Nanobody mutations at the strand and helix surface of a HicB antitoxin

The nanobody covered a patch where several β-strands of the target lay beside a helix, with an acidic loop at one side. The target was a HicB family antitoxin of a type II toxin-antitoxin system from a Chloroflexota bacterium, and the binder was a VHH of 117 residues. All structures and binding outcomes came from computed models of the complex, and none was measured.

Target sequence: MNPQHYSMLIQWDDEDNIYIVSIPELKLKTHGKTYDEAVKNALEVIELWLEVATSDGRPIPPPQKYVA

Starting nanobody: DVQLVESGGGVVQPGGSLRLSCVASGYTFFINYMGWYRQAPGKEREKVAHIFSNGYTSYADSAKGRFTISRDESKNTVYLQMNSLRPEDTAAYYCRADTVLYGEGYWGQGTLVTVSS

Co-folded model of the target and the binder:
Amino acid sequence: MNPQHYSMLIQWDDEDNIYIVSIPELKLKTHGKTYDEAVKNALEVIELWLEVATSDGRPIPPPQKYVA
Amino acid sequence: DVQLVESGGGVVQPGGSLRLSCVASGYTFFINYMGWYRQAPGKEREKVAHIFSNGYTSYADSAKGRFTISRDESKNTVYLQMNSLRPEDTAAYYCRADTVLYGEGYWGQGTLVTVSS
Repeated sequence: MNPQHYSMLIQWDDEDNIYIVSIPELKLKTHGKTYDEAVKNALEVIELWLEVATSDGRPIPPPQKYVA
Repeated sequence: DVQLVESGGGVVQPGGSLRLSCVASGYTFFINYMGWYRQAPGKEREKVAHIFSNGYTSYADSAKGRFTISRDESKNTVYLQMNSLRPEDTAAYYCRADTVLYGEGYWGQGTLVTVSS
């Protein structure tokens, strides 16, 4: 699986004054102080999740495809 | 799963200090943030402070300037240094770990802080 093919939604969180990035296909989230940091952290979390899921023999949801 | 154990609560006079500790164990490398919440009798549980996995900290307005959240080198223990305590800080204090998984969070059992003369 290519981590860069998973969807990302980046939202501002007023409570913590930080960006929250969500990856809906994998039901993951992380954070960043900037958009660039949020994307970088999300890719790291996806990679870690894929490694753990593979090791545990868990099914891996595929990335969503863009549909026009 | 993640288990959280708080300690350090007690009774102190107004203006005093306490240091709370929260030890995390189990499956801790997916933690997004750890933090402290509090609940006074008859009130809703409210955020006090968060410390994110990248080291960023965030505080509720009521805690700014008086409380400091920090983490040990292992990243398994989180502290809340509470200074200049006031009677309105009286509450049960709960440690929380938020994970990178949707809807997955863990709570400690709570430690009681009482500020009274």

Numbering ran sequentially along each chain, without an antibody numbering scheme. In the starting model, the backbone of binder CDR3 paired with the target strand at K27 and K29. F29 and F30 of CDR1 rested on the target helix around L48, W49 and V52, while F52, N54 and Y56 of CDR2 covered the region around target I18 and H31. Binder K47, H50 and S58 surrounded D16 in the target's acidic loop. Each step was built on the current lead, the best design up to that point, and compared with it.

Step 1. L101F in CDR3 greatly increased predicted affinity, and the variant became the current lead. The leucine had offered only a backbone hydrogen bond to target K29. Phenylalanine kept that bond and also packed against target L28 in the strand and W49 in the helix. The larger, flat ring probably reached a hydrophobic surface that leucine had left uncovered.

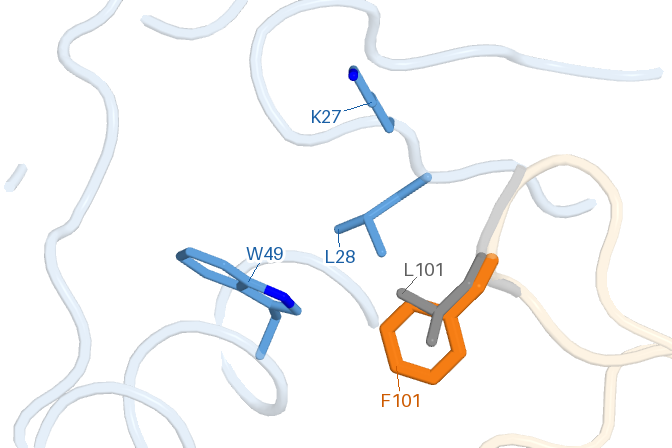
L101F is shown with target K27, L28 and W49, with the old side chain in gray, the new one in orange and the target residues in blue. The close-ups each come from a single predicted structure, whose polar contacts are dashed; the text follows the consensus of the predictions, so the two can differ.

Step 2. F29L+F30L in CDR1 weakened the modelled interaction and was dropped. Binder F29 had touched target L48, and F30 had spread across L48, W49 and V52. Afterwards, binder L29 made no lasting contact and L30 reached only L48. Leucine seemed too small to cover this face of the helix, although the loss could not be divided between the two mutations.

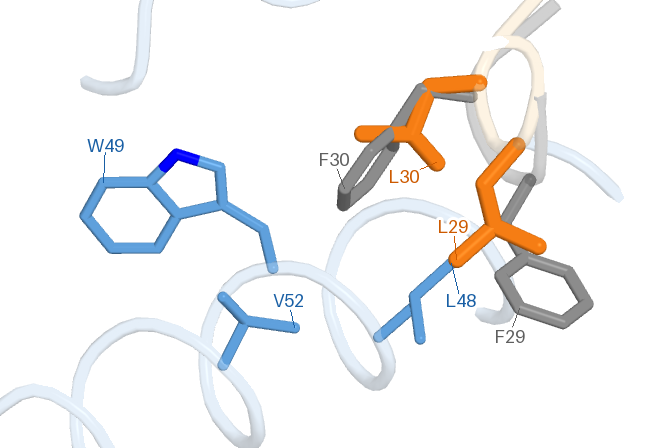
F29L+F30L is shown beside target L48, W49 and V52.

Step 3. T99S+V100A in CDR3 was predicted to destabilize the complex severely. Both original residues had made backbone hydrogen bonds to target K29, and V100 had also leaned on target V45. The variant could not be placed reliably on the target, so its contacts were unknown. Both mutations removed β-branching, which generally favors an extended backbone, and this may have made strand pairing harder.

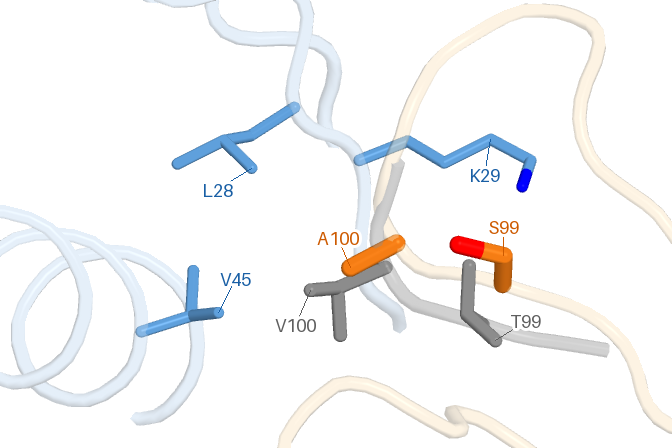
T99S+V100A is shown with target L28, K29 and V45.

Step 4. With V100N+Y102D in CDR3, predicted affinity fell sharply. In the current lead, V100 had touched target V45, while Y102 had lain across target S22, K27, L28 and K29 and paired with the K27 backbone. The variant had no dependable binding orientation. Replacing that much nonpolar surface with short polar groups was a possible cause, but neither mutation could be singled out.

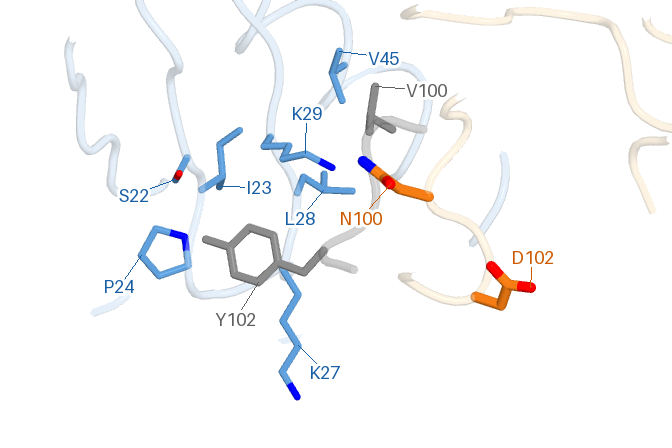
V100N+Y102D is laid onto the earlier design's pose, with target residues including S22, K27, L28, K29 and V45.

Step 5. V100S alone was expected to reduce affinity greatly, and the current lead stayed unchanged. Valine had combined backbone pairing at target K29 with side-chain packing on V45. The serine variant gave no trustworthy model of the complex from which to read contacts. At this stage the design may have depended on valine's packing or its preference for a strand conformation.

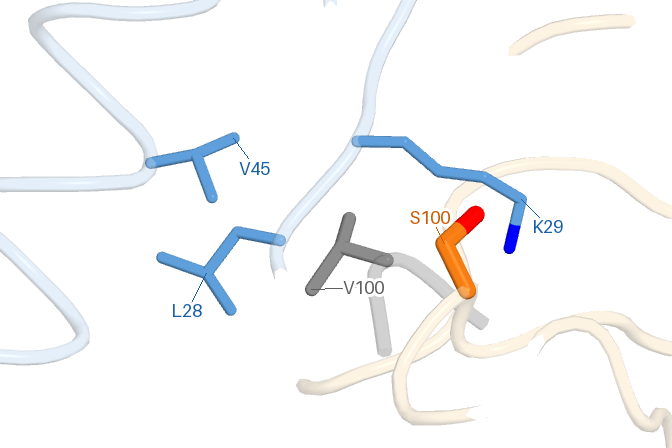
V100S is superimposed on the earlier design's pose beside target L28, K29 and V45.

Step 6. G103Y in CDR3 was predicted to be harmful and was not kept. Glycine had only grazed target K29, and tyrosine did no more despite its size. The ring added no substantial packing, and the contacts did not explain the decline.

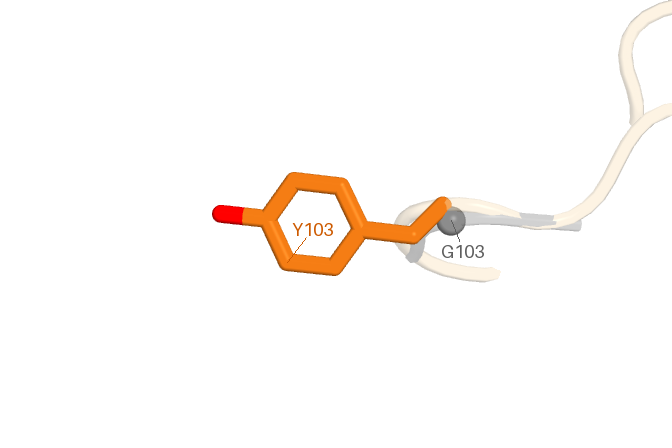
G103Y is shown with no target residue close enough to be drawn.

Step 7. After S53Y in CDR2, the modelled interaction got weaker. Serine had made only marginal contact with target H31, whereas tyrosine packed against H31 and hydrogen-bonded to T30. These gains left the outcome unexplained, a reminder that added contacts need not mean higher predicted affinity. Serine was retained.

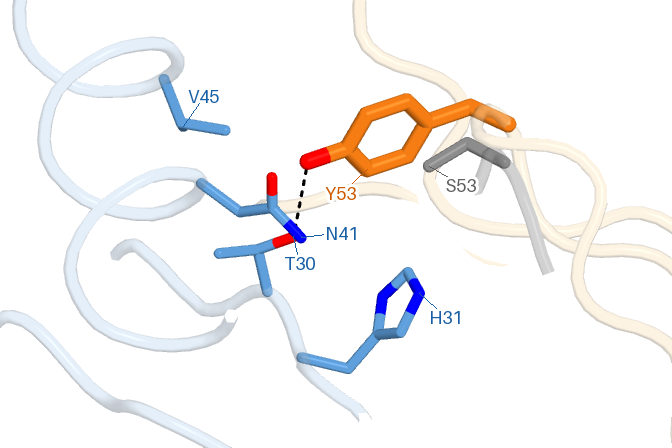
S53Y is shown among target T30, H31, N41 and V45.

Step 8. Y102R in CDR3 caused a large decrease in predicted affinity. Tyrosine had covered target S22 and the strand from K27 to K29, but the placement of the arginine variant was too uncertain to assign contacts. Repulsion was a plausible reason, since the mutation put a positive charge at a site flanked by the target lysines K27 and K29.

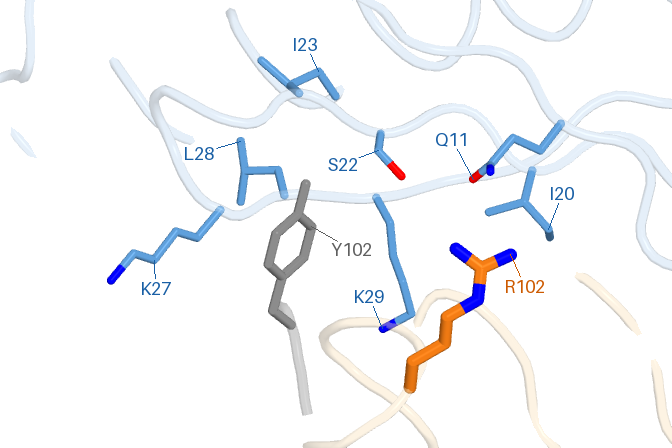
Y102R is laid onto the earlier design's pose, with target residues including I20, S22, K27, L28 and K29.

Step 9. Y33K in CDR1 was predicted to stabilize the complex, and it joined L101F in the current lead. Tyrosine had made no consistent contact with the target. The lysine formed a salt bridge with target D16, which binder K47, H50 and S58 already engaged. Elsewhere, the salt bridge between binder D98 and target K29 disappeared. Additional positive charge at the acidic loop apparently outweighed that loss.

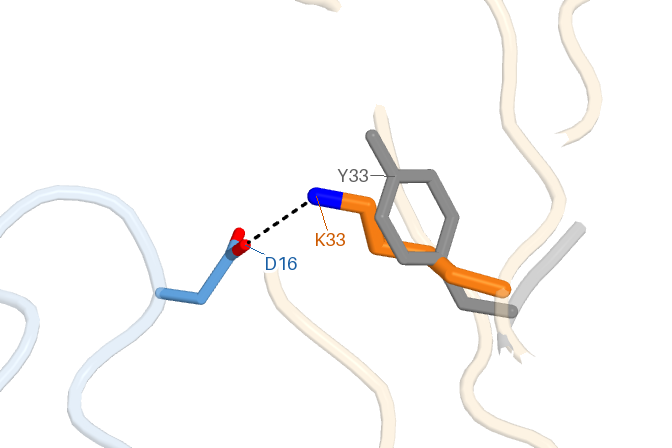
Y33K is shown with target D16.

Step 10. V100S+G103Y in CDR3 lowered predicted affinity and was set aside. S100 kept the backbone pairing with target K29 and added a hydrogen bond to that backbone, but valine's packing on V45 was gone. Y103 merely brushed K29, where glycine had made no regular contact. In CDR1, F29 gained target W49 and F30 exchanged L48 for V45. This step alone could not assign the decline to either mutation.

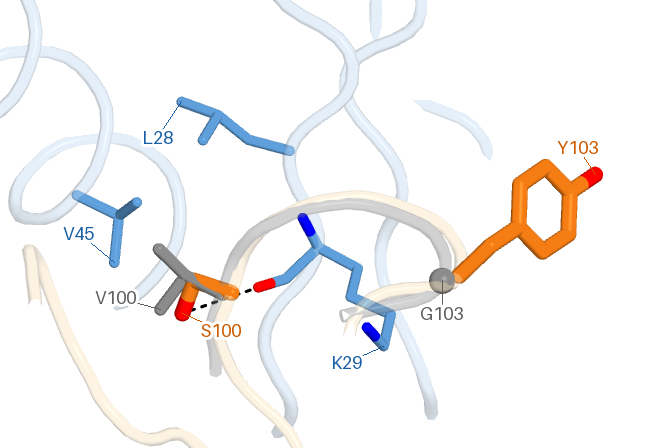
V100S+G103Y is shown with target L28, K29 and V45.

Step 11. Y102T was predicted to be harmless but brought no gain, so the current lead kept tyrosine. The ring had packed against target S22, P24, K27, L28 and K29. Threonine packed only against K27, yet it preserved the backbone pairing and made a further hydrogen bond to the K27 backbone. That bond, perhaps with threonine's preference for strands, may have compensated for the smaller footprint.

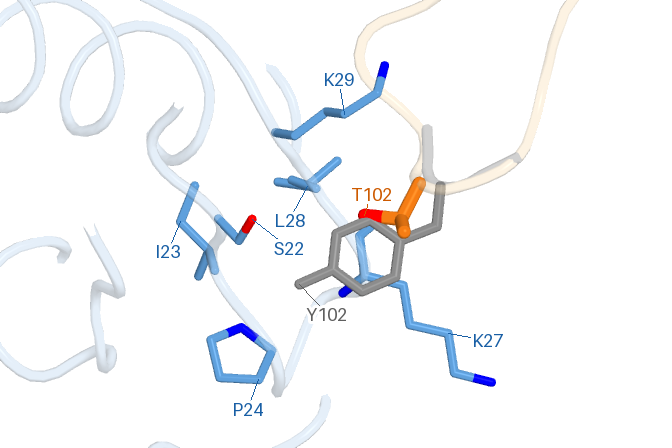
Y102T is shown with target S22, I23, P24, K27, L28 and K29.

Step 12. F52Q+Y102Q, in CDR2 and CDR3, made the modelled interaction much weaker. F52 had rested on target D16, I18 and H31, whereas Q52 reached only H31, through packing and a hydrogen bond. Q102 stayed along target K27 to K29 and hydrogen-bonded to the L28 backbone, but lost S22 and P24. Binder Y56 also lost its bond to the backbone of target N17. The new polar contacts apparently did not make up for these losses, though each mutation's share remained unknown.

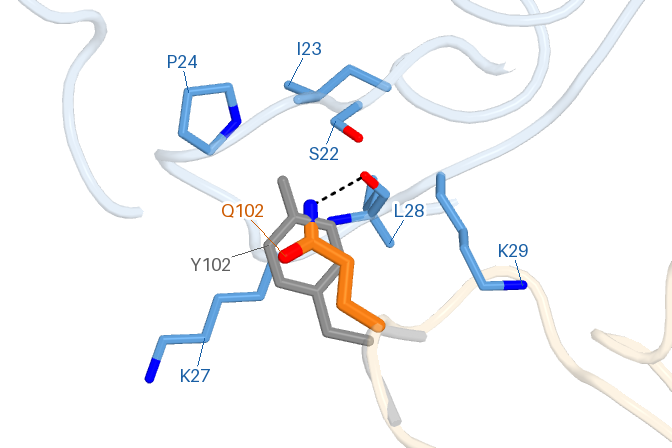
The Y102Q mutation of this pair is shown with target S22, I23, P24, K27, L28 and K29.

Step 13. G103Y, now on the lead carrying Y33K, left predicted affinity essentially unchanged and was not adopted. Glycine had no persistent target contact, and tyrosine again only skimmed K29. Because G103Y alone was neutral on this lead, the decline in step 10 probably came from V100S or from its combination with G103Y.

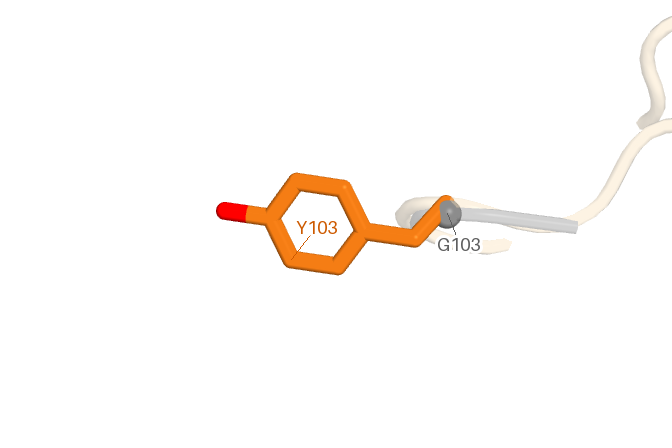
G103Y is shown in close-up, with no target residue within drawing distance.

Step 14. Y102R, repeated on this lead, was predicted to be very harmful. This time contacts could be read: arginine kept the backbone pairing with target K27 and packed against S22, K27 and K29, but lost tyrosine's contacts with P24 and L28. Threonine had given up more packing without a penalty, so a long, positive side chain beside the target lysines was the likelier problem.

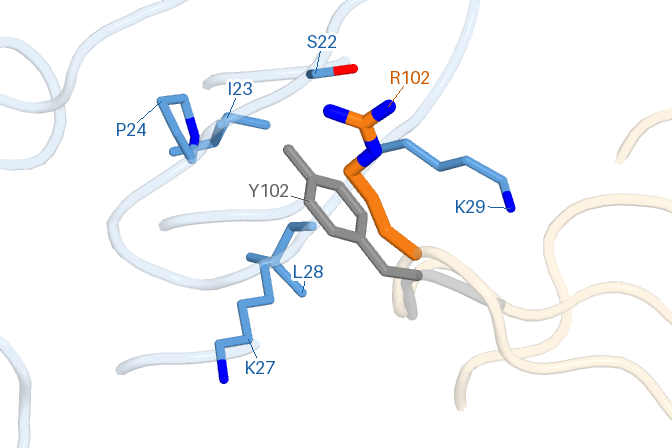
Y102R is shown beside target S22, I23, P24, K27, L28 and K29.

Step 15. S53H+Y102E, in CDR2 and CDR3, was expected to reduce affinity and was discarded. H53 lost even the glancing contact that serine had made with target H31. E102 kept the backbone pairing and lay against target K27 and K29, but no longer covered S22, P24 or L28. Although glutamate was opposite in charge to those lysines, no salt bridge appeared. Its effect could not be separated from that of S53H.

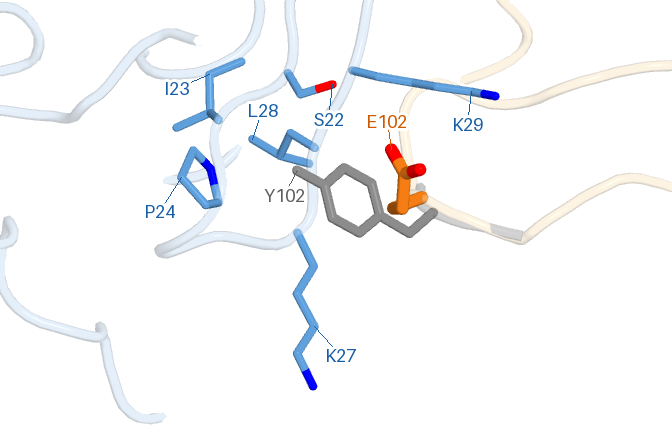
The Y102E mutation of this pair is shown with target S22, I23, P24, K27, L28 and K29.

Step 16. N54R+V100S, in CDR2 and CDR3, strengthened the modelled interaction, and both mutations entered the current lead. N54 had touched target H31 and hydrogen-bonded to E37. Arginine kept H31 and reached further along the helix, packing and hydrogen-bonding with N41 and forming a salt bridge with E44. S100 again traded packing on target V45 for an extra bond to the K29 backbone. Binder F30 picked up target V45 and W49, while F29 lost L48 and Y102 lost K29. Given the earlier results with V100S, arginine seemed the likelier source of the gain.

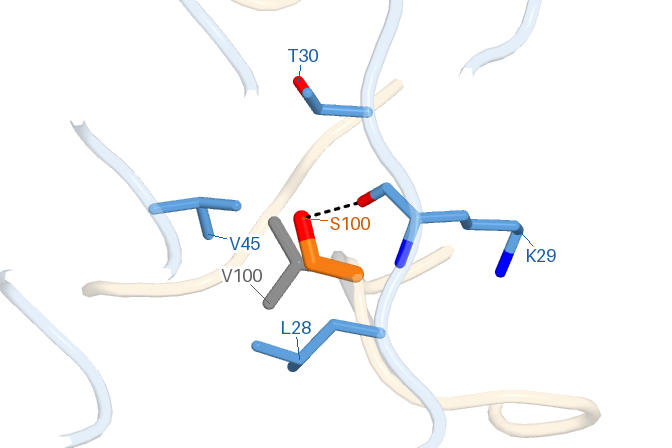
The V100S mutation of this pair is shown with target L28, K29, T30 and V45.

Step 17. N32R in CDR1 was predicted to destabilize the complex. Asparagine had hydrogen-bonded to target T30 and H31. Arginine gave up those bonds and pressed against target K29, bringing like charges together, and binder T99 and F101 lost their backbone bonds to K29. The bulky cation probably disturbed the neighboring CDR3 contacts, and it was not carried forward.

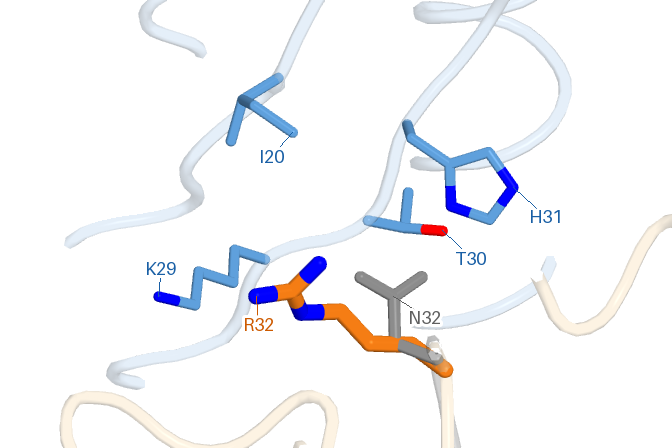
N32R is shown with target I20, K29, T30 and H31.

Step 18. With R54V in CDR2, predicted affinity decreased steeply. Valine still touched target H31 but made none of arginine's contacts with N41 and E44. Binder N32 also lost its hydrogen bond to target T30, and F101 lost its backbone bond to K29. The result suggested that this position benefited from a long, positive side chain able to reach the polar residues of the helix.

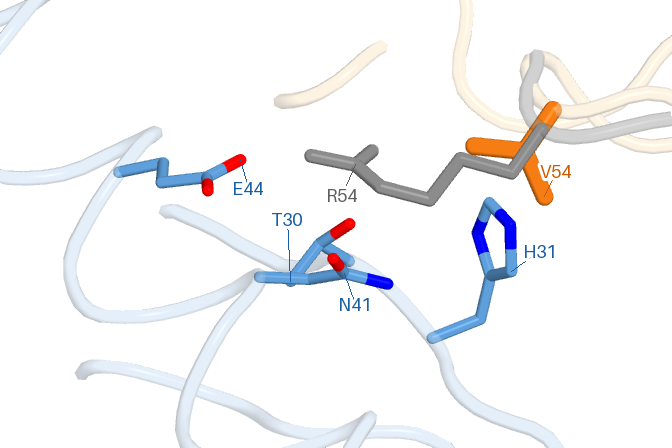
R54V is shown with target T30, H31, N41 and E44.

Step 19. The reversion S100V left the modelled interaction about as strong as before, so serine stayed. Valine kept the backbone pairing with target K29, gave up serine's extra hydrogen bond and recovered the packing on V45. Binder F30 withdrew from V45, and F29 returned to target L48. Since either residue served at position 100 once R54 was present, the gain in step 16 could be attributed to N54R.

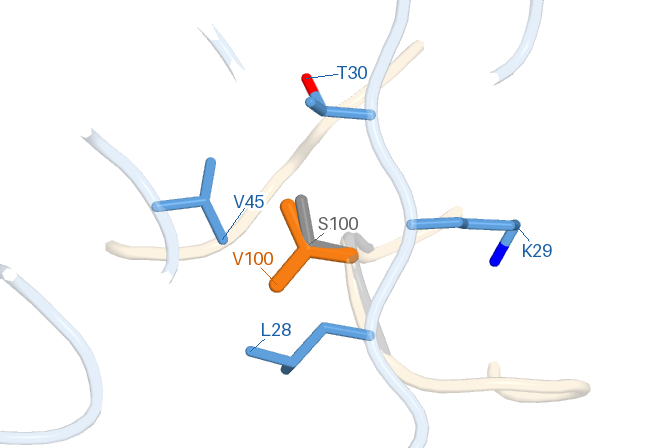
S100V is shown with target L28, K29, T30 and V45.

The best design overall was the lead from step 16, carrying Y33K+N54R+V100S+L101F. Its predicted affinity was far higher than that of the starting nanobody, and its interface was modelled with confidence.

Final nanobody: DVQLVESGGGVVQPGGSLRLSCVASGYTFFINKMGWYRQAPGKEREKVAHIFSRGYTSYADSAKGRFTISRDESKNTVYLQMNSLRPEDTAAYYCRADTSFYGEGYWGQGTLVTVSS

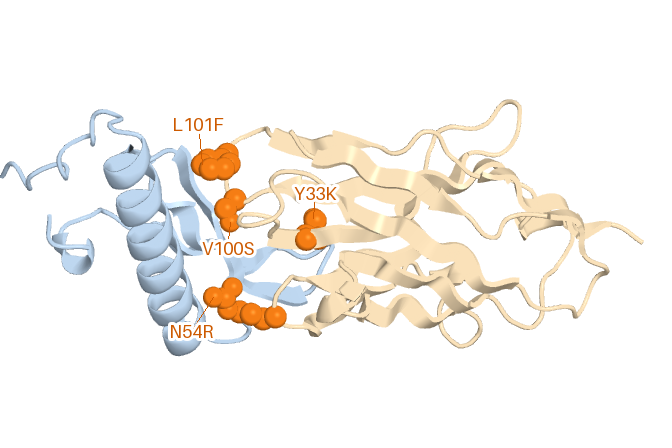
The whole final complex is shown with the target in pale blue, the binder in pale orange and the side chains that differ from the start as orange spheres.

Taken together, the predictions favored a binder whose CDR3 backbone, from positions 99 to 102, hydrogen-bonded to the target strand at K27 and K29, with aromatic rings covering the hydrophobic surface alongside. Binder F101 spanned target L28 and W49, and F30 covered the helix at V45, L48, W49 and V52. Positive side chains were favored where they met acidic partners: binder K33 joined K47, H50 and S58 at target D16, and R54 reached target N41 and E44. Between these regions, binder N32 supplied hydrogen bonds to target T30 and H31, while F52 and Y56 covered I18 and H31. Binder position 102 accepted tyrosine or threonine. Valine was the safer choice at position 100, where serine matched it only with R54 present.

The predictions disfavored arginine at binder positions 32 and 102, close to the lysines of the target strand, as well as a short nonpolar valine at 54. They also went against the paired mutations that removed the rings at 29 and 30 or at 52 and 102, shortened 99 and 100, or included an acidic residue at 102. Added bulk at binder positions 53 and 103 brought no predicted benefit, so serine and glycine remained the preferred residues there.